# Substitutions in a minibinder against a Nocardioidaceae DUF3558 protein

The target was a DUF3558 domain-containing protein from Nocardioidaceae, or possibly one domain of it.

Target sequence: MLIVGCGGESDRATSTTDTATTVAPSNLDRYLLQADEVPGLEPMSSPQTVSGEPFDLPTGGAERLRRSGYISTTYQPAEGHRSGGVSSVLLFETEARARNWMAYETSDEAIQHQIPGAKIERFQVPDVPGAQGWTGPDLHGNAIGHVYWTQGRCMMLIGLEVEGPRVERLSAGVKAIYERTGGTCPD

Starting binder: MIEQLFYMEWNLPKGVIVSMQGLKDPDEPEPTYEVHVKKDGKTTVYTFDDYDDAKAFAREKVLAN

This is the structural model for those sequences.
């Protein structure tokens, strides 16, 4: 199971700068996976945004992430019957920086840090250019899968820890978000 | 031999990890469920006889962190 930081602080501008429509709850909340976009997986909470380390990284990784033009993560943990999941959007200063970080996150090095010694199977999502995914057991013997893609300066991530067809479910989630957002990233 | 029926995990900020698993001892009629909460480098194990109770506890821990 990946990852997902839950900071406990919502970036919704619910309170303070809220004039009539002046601040959307978060400009990246709608870029997260929504209910029923992956069957059997439902959001556990409201979306949250953090500016610090989004999840566990190798020693020195948080500094490397910051030096890579990282700005923030908006994320939402998810759950289903005997399953867990996450949807995340990492915002970077530029599209090139988002692509560069995605290349690192999908590298053998980064995957081996997350699941040392596991053999993975990589996959692509035909209708979403550049999407890269992988599946494989983690150290706990779990059935895990991740898919990454970029939309502008956003690096997108869906993670699942679930029995059953992870590639099809991850691909469905990627397509749903890509279609609903038009493959864009705000600002 | 105890069989793991399933495992799920949420990796949260500040090194907090919540996990839940189902376990079946072949010598017992019903499975048991464990929620592990790692926080501040220390892991606490909570055991349940009921899936829904374990899941609700895990959810509470995920949302609190």
């Amino acid at each position: 199971m990946l990852i997902v930081g839950c900071g406990g602080e919502s970036d919704r501008a619910t309170s303070t700068t809220d004039t009539a429509t002046t601040v959307a709850p978060s400009n990246l909340d709608r870029y997260l996976l929504q209910a029923d976009e992956v069957p059997g997986l439902e959001p556990m909470s409201s979306p949250q945004t953090v500016s610090g380390e989004p999840f566990d990284l190798p020693t020195g990784g948080a500094e490397r992430l910051r030096r890579s033009g990282y700005i923030s993560t908006t994320y939402q943990p998810a759950e289903g019957h005997r399953s867990g999941g996450v949807s995340s959007v990492l915002l970077f200063e530029t599209e090139a920086r988002a692509r560069n970080w995605m290349a690192y996150e999908t590298s053998d090095e980064a995957i081996q840090h997350q699941i040392p010694g596991a053999k993975i199977e990589r996959f692509q999502v035909p209708d979403v250019p550049g999407a890269q995914g992988w599946t494989g057991p983690d150290l706990h013997g779990n059935a895990i899968g991740h898919v990454y893609w970029t939309q502008g300066r956003c690096m997108m991530l869906i993670g699942l820890e679930v029995e059953g067809p992870r590639v099809e479910r991850l691909s469905a989630g990627v397509k749903a978000i890509y279609e609903r957002t038009g493959g864009t990233c705000p600002d | 031999m105890i069989e793991q029926l399933f495992y799920m995990e949420w990796n949260l900020p500040k090194g907090v990890i919540v996990s839940m698993q189902g376990l079946k001892d072949p010598d017992e009629p019903e499975p048991t469920y464990e929620v592990h909460v790692k926080k501040d480098g220390k892991t606490t194990v909570y055991t349940f006889d009921d899936y829904d109770d374990a899941k609700a506890f895990a959810r509470e821990k995920v949302l609190a962190n």

All structures and binding effects here were computed rather than measured, and they may be mistaken.

## The first strand and the helix

The first variant was F6→Q/Y51→D. Binder F6, on the first strand, lay against target R82, while Y51, on the helix, touched target H81 and R82 and hydrogen-bonded to the R82 backbone. Computed binding went down, and no reliable pose emerged. Aromatic rings suit the long, flat-tipped arginine side chain, and losing both probably cost more than an aspartate's charge could repay.

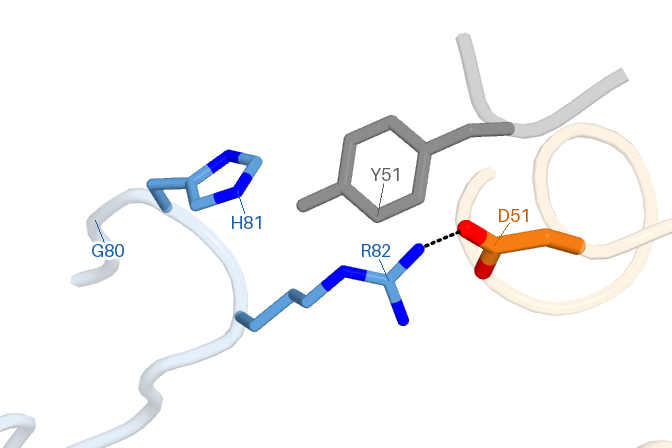
Y51→D beside target G80, H81 and R82, with the old side chain gray, the new one orange and target residues blue. Each close-up shows one of several predicted models, with close polar atoms joined by dashes; the description keeps to bonds found in a majority of the models.

Next came E9→Q/K38→R. Binder E9 touched target M1 and made a backbone hydrogen bond to target E161, whereas K38, on the third strand, had no lasting contact. The pair gave a predicted gain and became the parent sequence. In a shifted pose, Q9 rested on E161 and R38 grazed target D56. Binder W10 also gained target G85 and V86, and Q4 hydrogen-bonded to target N142. Removing a negative charge beside E161 plausibly helped, though R38 may have contributed.

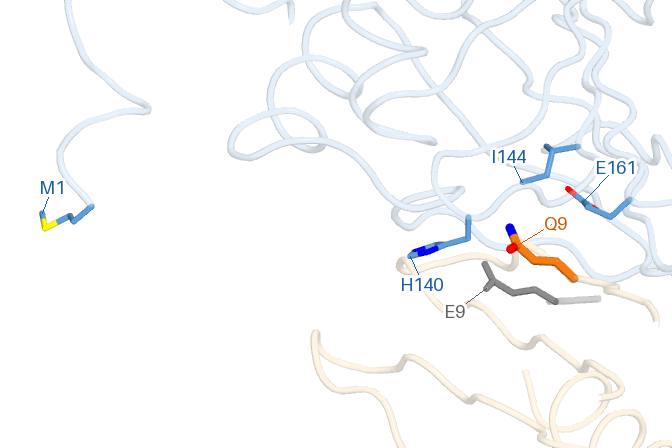
E9→Q with target M1, H140, I144 and E161.

K14→P/L63→M changed a loop lysine that shared a backbone hydrogen bond with target E53, and a helix leucine lying on target M44 and S45. It was predicted to be neutral, so the parent stayed. M63 kept the leucine's partners, as a similarly greasy residue might. P14 touched target Y75 instead of E53, and binder P13 traded target V50 for F55, so gains and losses may have cancelled.

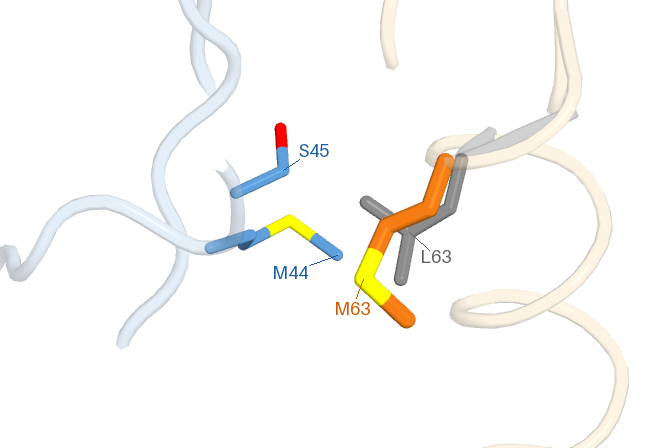
L63→M with target M44 and S45.

In F6→I/L12→A, the ring on target R82 was replaced along with a first-strand leucine that only brushed target P54, F55, Y75, P77 and V86. This was a much poorer predicted binder, with no trustworthy pose. Despite its light contacts, L12 may have filled space over that hydrophobic patch or supported the binder's fold.

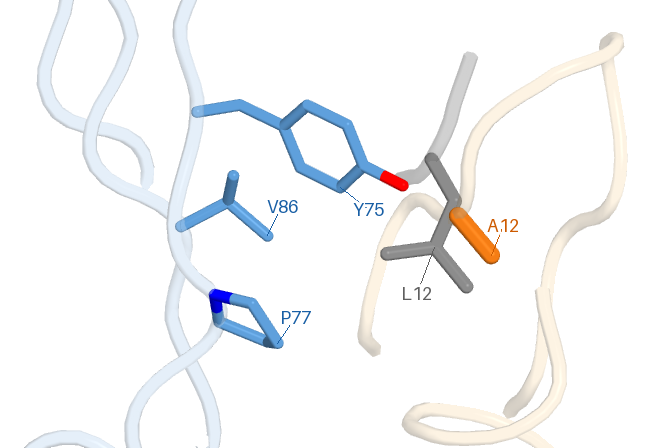
L12→A laid onto the parent's pose, with target Y75, P77 and V86.

F6→A/K14→R again altered the residue on target R82, this time with the lysine bonded to the target E53 backbone. It was predicted to bind worse. A6 made no persistent contact, and R14 merely skimmed target E53, P54 and F55. Alanine was probably too short to cover R82, although the lost backbone bond could also have mattered.

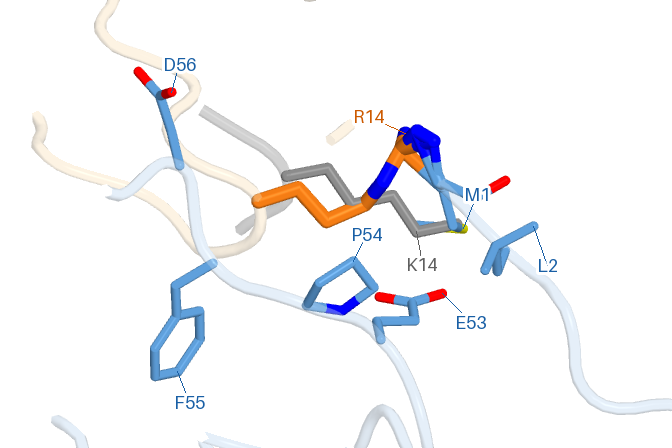
K14→R with target M1, L2, E53, P54, F55 and D56.

## The middle of the first strand and its surroundings

Q9→I/W10→S replaced two neighbors. Q9 contacted target E161, while W10 lay across target M44, G84, G85 and V86 and hydrogen-bonded to the backbone of target A78. Computed binding fell sharply, and the complex could not be placed with confidence. Glycines leave a strand's backbone exposed, making room for a broad indole that serine cannot imitate. W10 was therefore the likelier loss, though it was not changed alone.

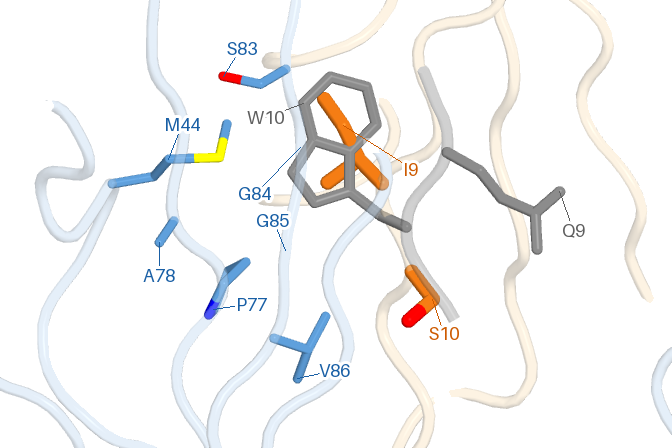
Q9→I/W10→S laid onto the parent's pose, with target M44, P77, A78, S83, G84, G85 and V86.

The variant F6→I/R38→Q changed the ring on target R82 and the arginine lightly touching target D56. The result was a predicted loss. I6 still touched R82, Q38 still grazed D56, and binder Y51 gained a hydrogen bond to the target H81 backbone, so the contacts did not explain it. Isoleucine may have covered arginine less well, or the positive charge near D56 may have been useful.

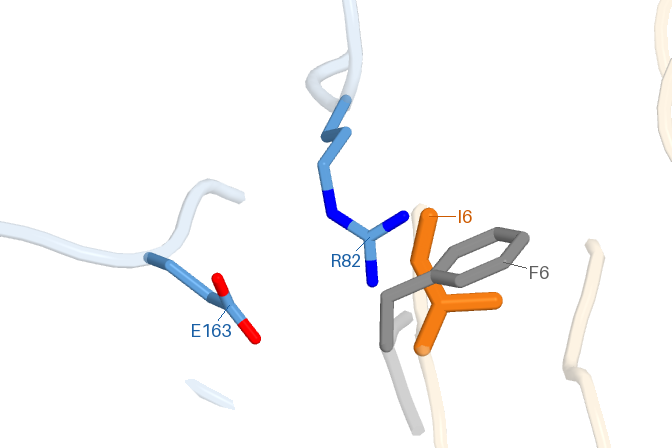
F6→I with target R82 and E163.

T32→I/L63→K paired a third-strand threonine that had no regular target contact with the leucine on target M44 and S45. Computed binding was essentially unchanged, and the parent was retained. I32 stayed out of the interface, and K63 touched only S45. The pose moved, bringing binder Y7 to target H140 and W10 to target L2, while the contacts of Q4 with target N142, Q9 with target E161 and W10 with target G85 disappeared. Position 63 seemed exposed enough to accept a long, flexible, charged side chain.

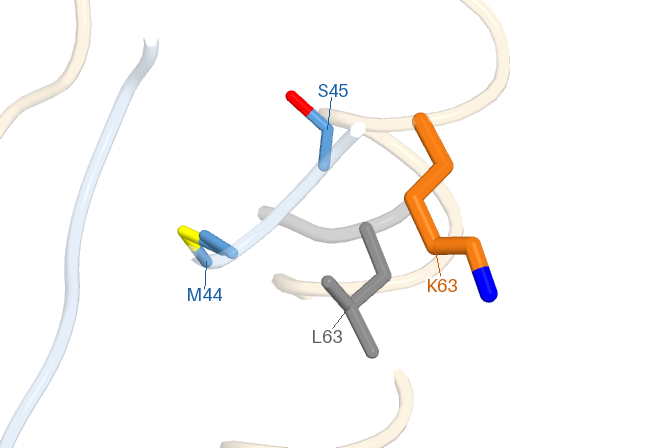
L63→K with target M44 and S45.

## The helix end and the ends of the first strand

With F6→M/L63→D, the substitutions fell on the residues touching target R82 and target M44 and S45, respectively. The variant was predicted to be strongly deleterious and had no dependable pose. Aspartate lacks the carbon stretch of leucine, methionine or lysine and is unfavorable near a helix's C-terminus. That could explain the drop, but so could losing the F6 ring.

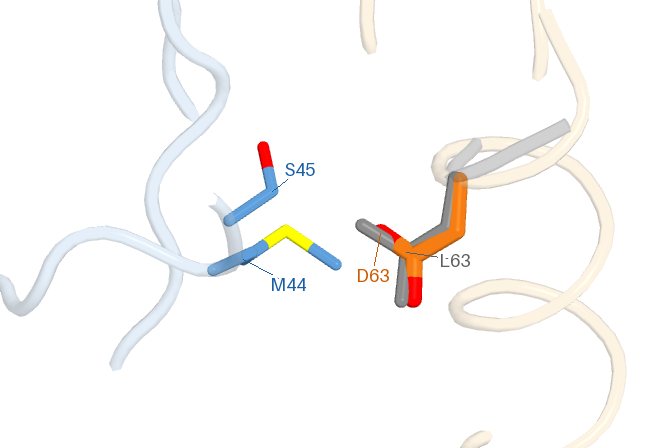
L63→D laid onto the parent's pose, with target M44 and S45.

Y7→E/P13→A changed a tyrosine resting on target N142 and a proline nestled against target V50, P54 and Y75. A large predicted loss followed, leaving the binding mode uncertain. Alanine presumably filled the hydrophobic patch less well than proline, and E7 may have brought unwelcome negative charge near target E161.

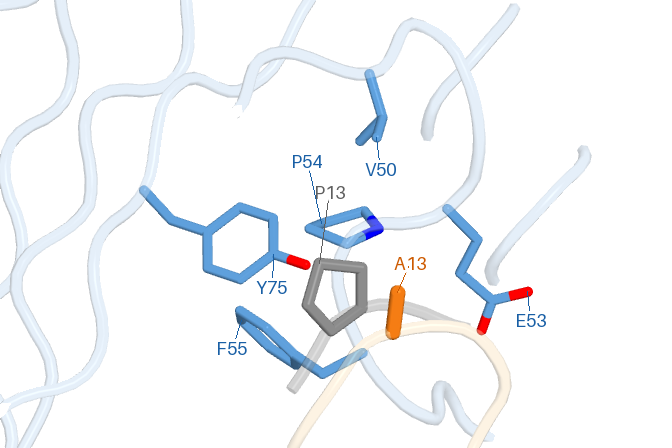
P13→A with target V50, E53, P54, F55 and Y75.

Two leucines changed in L12→F/L63→Y. Binder L12 had skimmed target P54, F55, Y75, P77 and V86, and L63 had covered target M44 and S45. This variant was predicted to bind far worse, and no convincing complex was found. Either rigid ring may have been too bulky. Together with the alanine variant, it suggested that position 12 needed a medium-sized side chain, though neither result isolated that position.

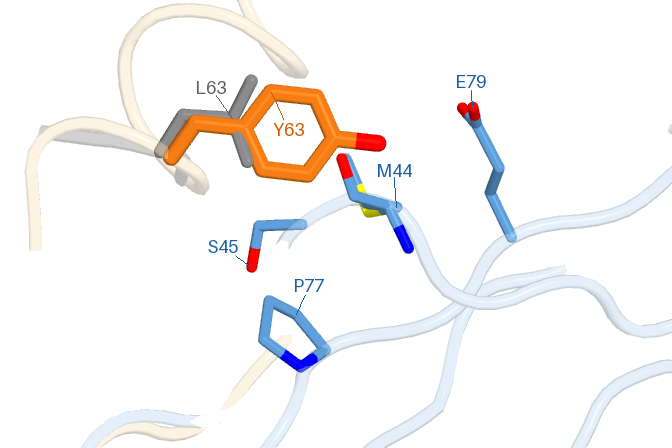
L63→Y laid onto the parent's pose, with target M44, S45, P77 and E79.

Q9→S/P13→E replaced the glutamine on target E161 and the proline on target V50, P54 and Y75. Computed binding went down steeply. S9 hardly reached E161, and E13 kept only P54. Binder W10 also lost target G85 and V86, and K14 lost its backbone bond to target E53. A carboxylate on a hydrophobic patch near E53 was probably a poor match, and the strand seemed to loosen beyond the substituted sites.

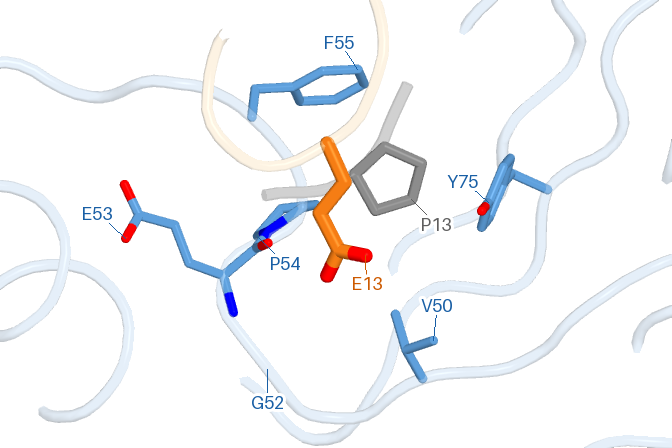
P13→E with target V50, G52, E53, P54, F55 and Y75.

## The strand facing target E161 and R82

Q9→V/P29→E changed the same glutamine on target E161, plus a loop proline with no consistent target contact. Computed binding went up, and this variant took over as the parent sequence. V9 lay against E161, while E29 remained outside the interface. Binder W10 added a hydrogen bond to the target G85 backbone, and N11 now touched target F55 and bonded to the target D56 backbone. Valine favors strand geometry and may have seated its neighbors better, although an indirect effect of E29 was possible. Since isoleucine is similar, this also pointed to W10→S as the main problem in Q9→I/W10→S.

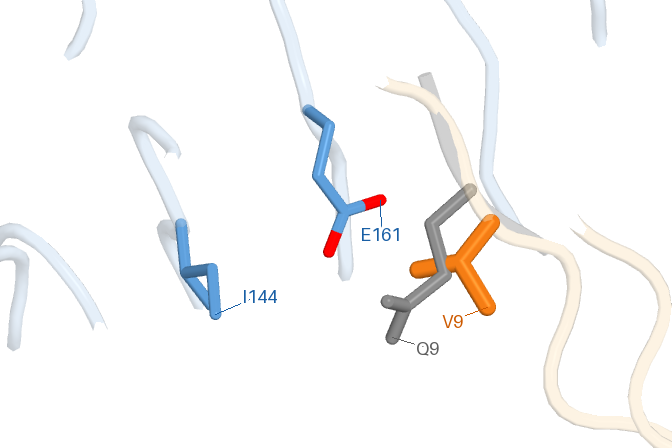
Q9→V with target I144 and E161.

In M8→Q/R59→L, the first-strand methionine had lain along target R82, S83 and G84, and the helix arginine had touched target M44 and formed a salt bridge with target E79. The pair was a far poorer predicted binder, without a credible pose. A polar amide replaced a hydrophobic contact, and leucine could not pair with E79, so either change could have been responsible.

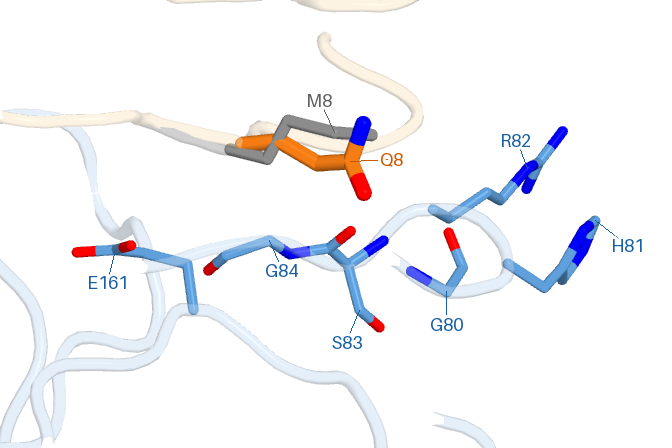
M8→Q laid onto the parent's pose, with target G80, H81, R82, S83, G84 and E161.

V9→H/D40→N altered the valine on target E161 and a loop aspartate with no stable target contact. It was predicted to be beneficial and was carried forward as the parent. H9 lay against E161 and hydrogen-bonded to it through both backbone and side chain, and binder Y7 gained contact with E161 too. N40 made no lasting contact. Histidine can donate a hydrogen bond to a carboxylate, which valine's side chain cannot, making it the likelier source of the gain.

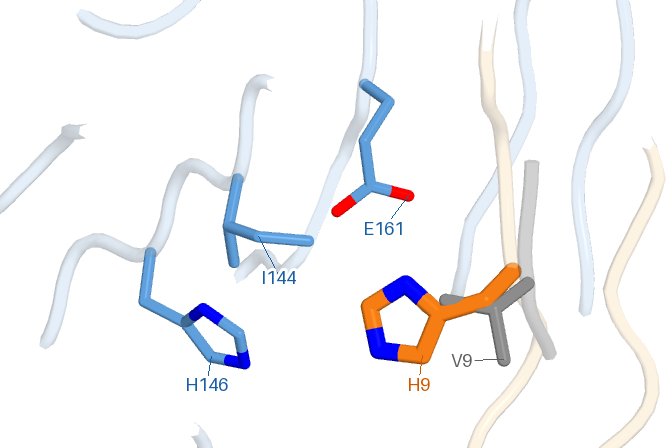
V9→H with target I144, H146 and E161.

F6→A/F57→M replaced the ring on target R82 and a helix phenylalanine that did not steadily touch the target. Computed binding dropped a long way. A6 touched target N142, and M57 stayed off the interface. Binder Y7 left target N142 and E161 for R82, and H9 lost a hydrogen bond to E161. New contacts from Q4 to target H140 and from N65 to target Y75 did not compensate. Y7 apparently moved toward the site F6 had vacated, though M57 might also have disturbed the fold.

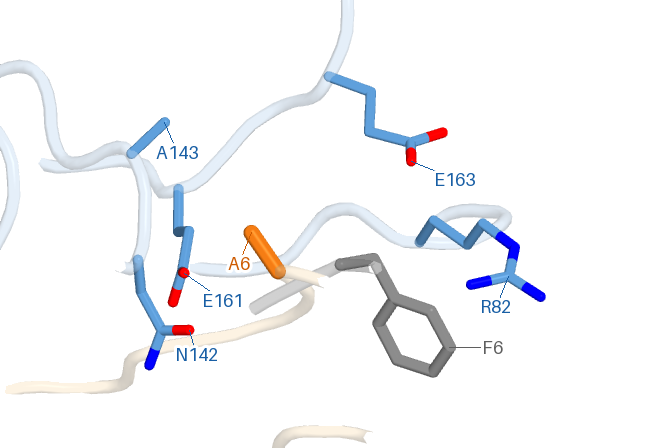
F6→A with target R82, N142, A143, E161 and E163.

## What the predictions favor

The best design was the V9→H/D40→N variant, which differed from the start by E9→H/P29→E/K38→R/D40→N. It was predicted to bind far better than the starting binder, with a confidently modelled interface.

Final binder: MIEQLFYMHWNLPKGVIVSMQGLKDPDEEEPTYEVHVRKNGKTTVYTFDDYDDAKAFAREKVLAN

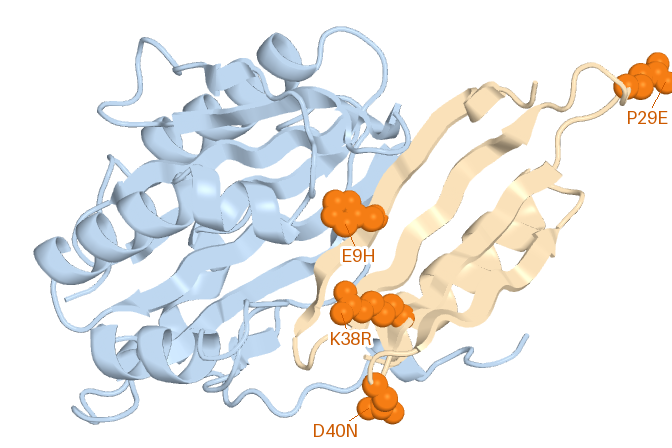
The whole final complex, with the target pale blue, the binder pale orange and side chains that differ from the start as orange spheres.

The predictions favored a binder whose first strand carried most of the interface, though every substitution was paired and the individual preferences remained inferences. That strand offered aromatic F6 to target R82, Y7 to target N142 and E161, and hydrophobic M8 to target R82 through G84. At position 9, histidine served best against target E161, offering a hydrogen-bond donor without a negative charge. W10 supplied a broad ring over target G84 through V86, medium-sized L12 sat near the target's hydrophobic patch, and P13 fitted against target V50, P54 and Y75.

On the helix, the favored design kept Y51 on target R82, positive K55 and R59 paired with target E79, and hydrophobic V62 and L63 on target M44. Position 63 also tolerated methionine or lysine. From the third strand, R38 formed a salt bridge with target D56.

The predictions argued against replacing F6, since every variant that did so lost computed binding. They also disfavored shrinking W10, resizing L12, replacing P13, giving up M8 and R59 together, putting acidic residues at positions 7, 9 or 51, and placing aspartate or a bulky ring at position 63.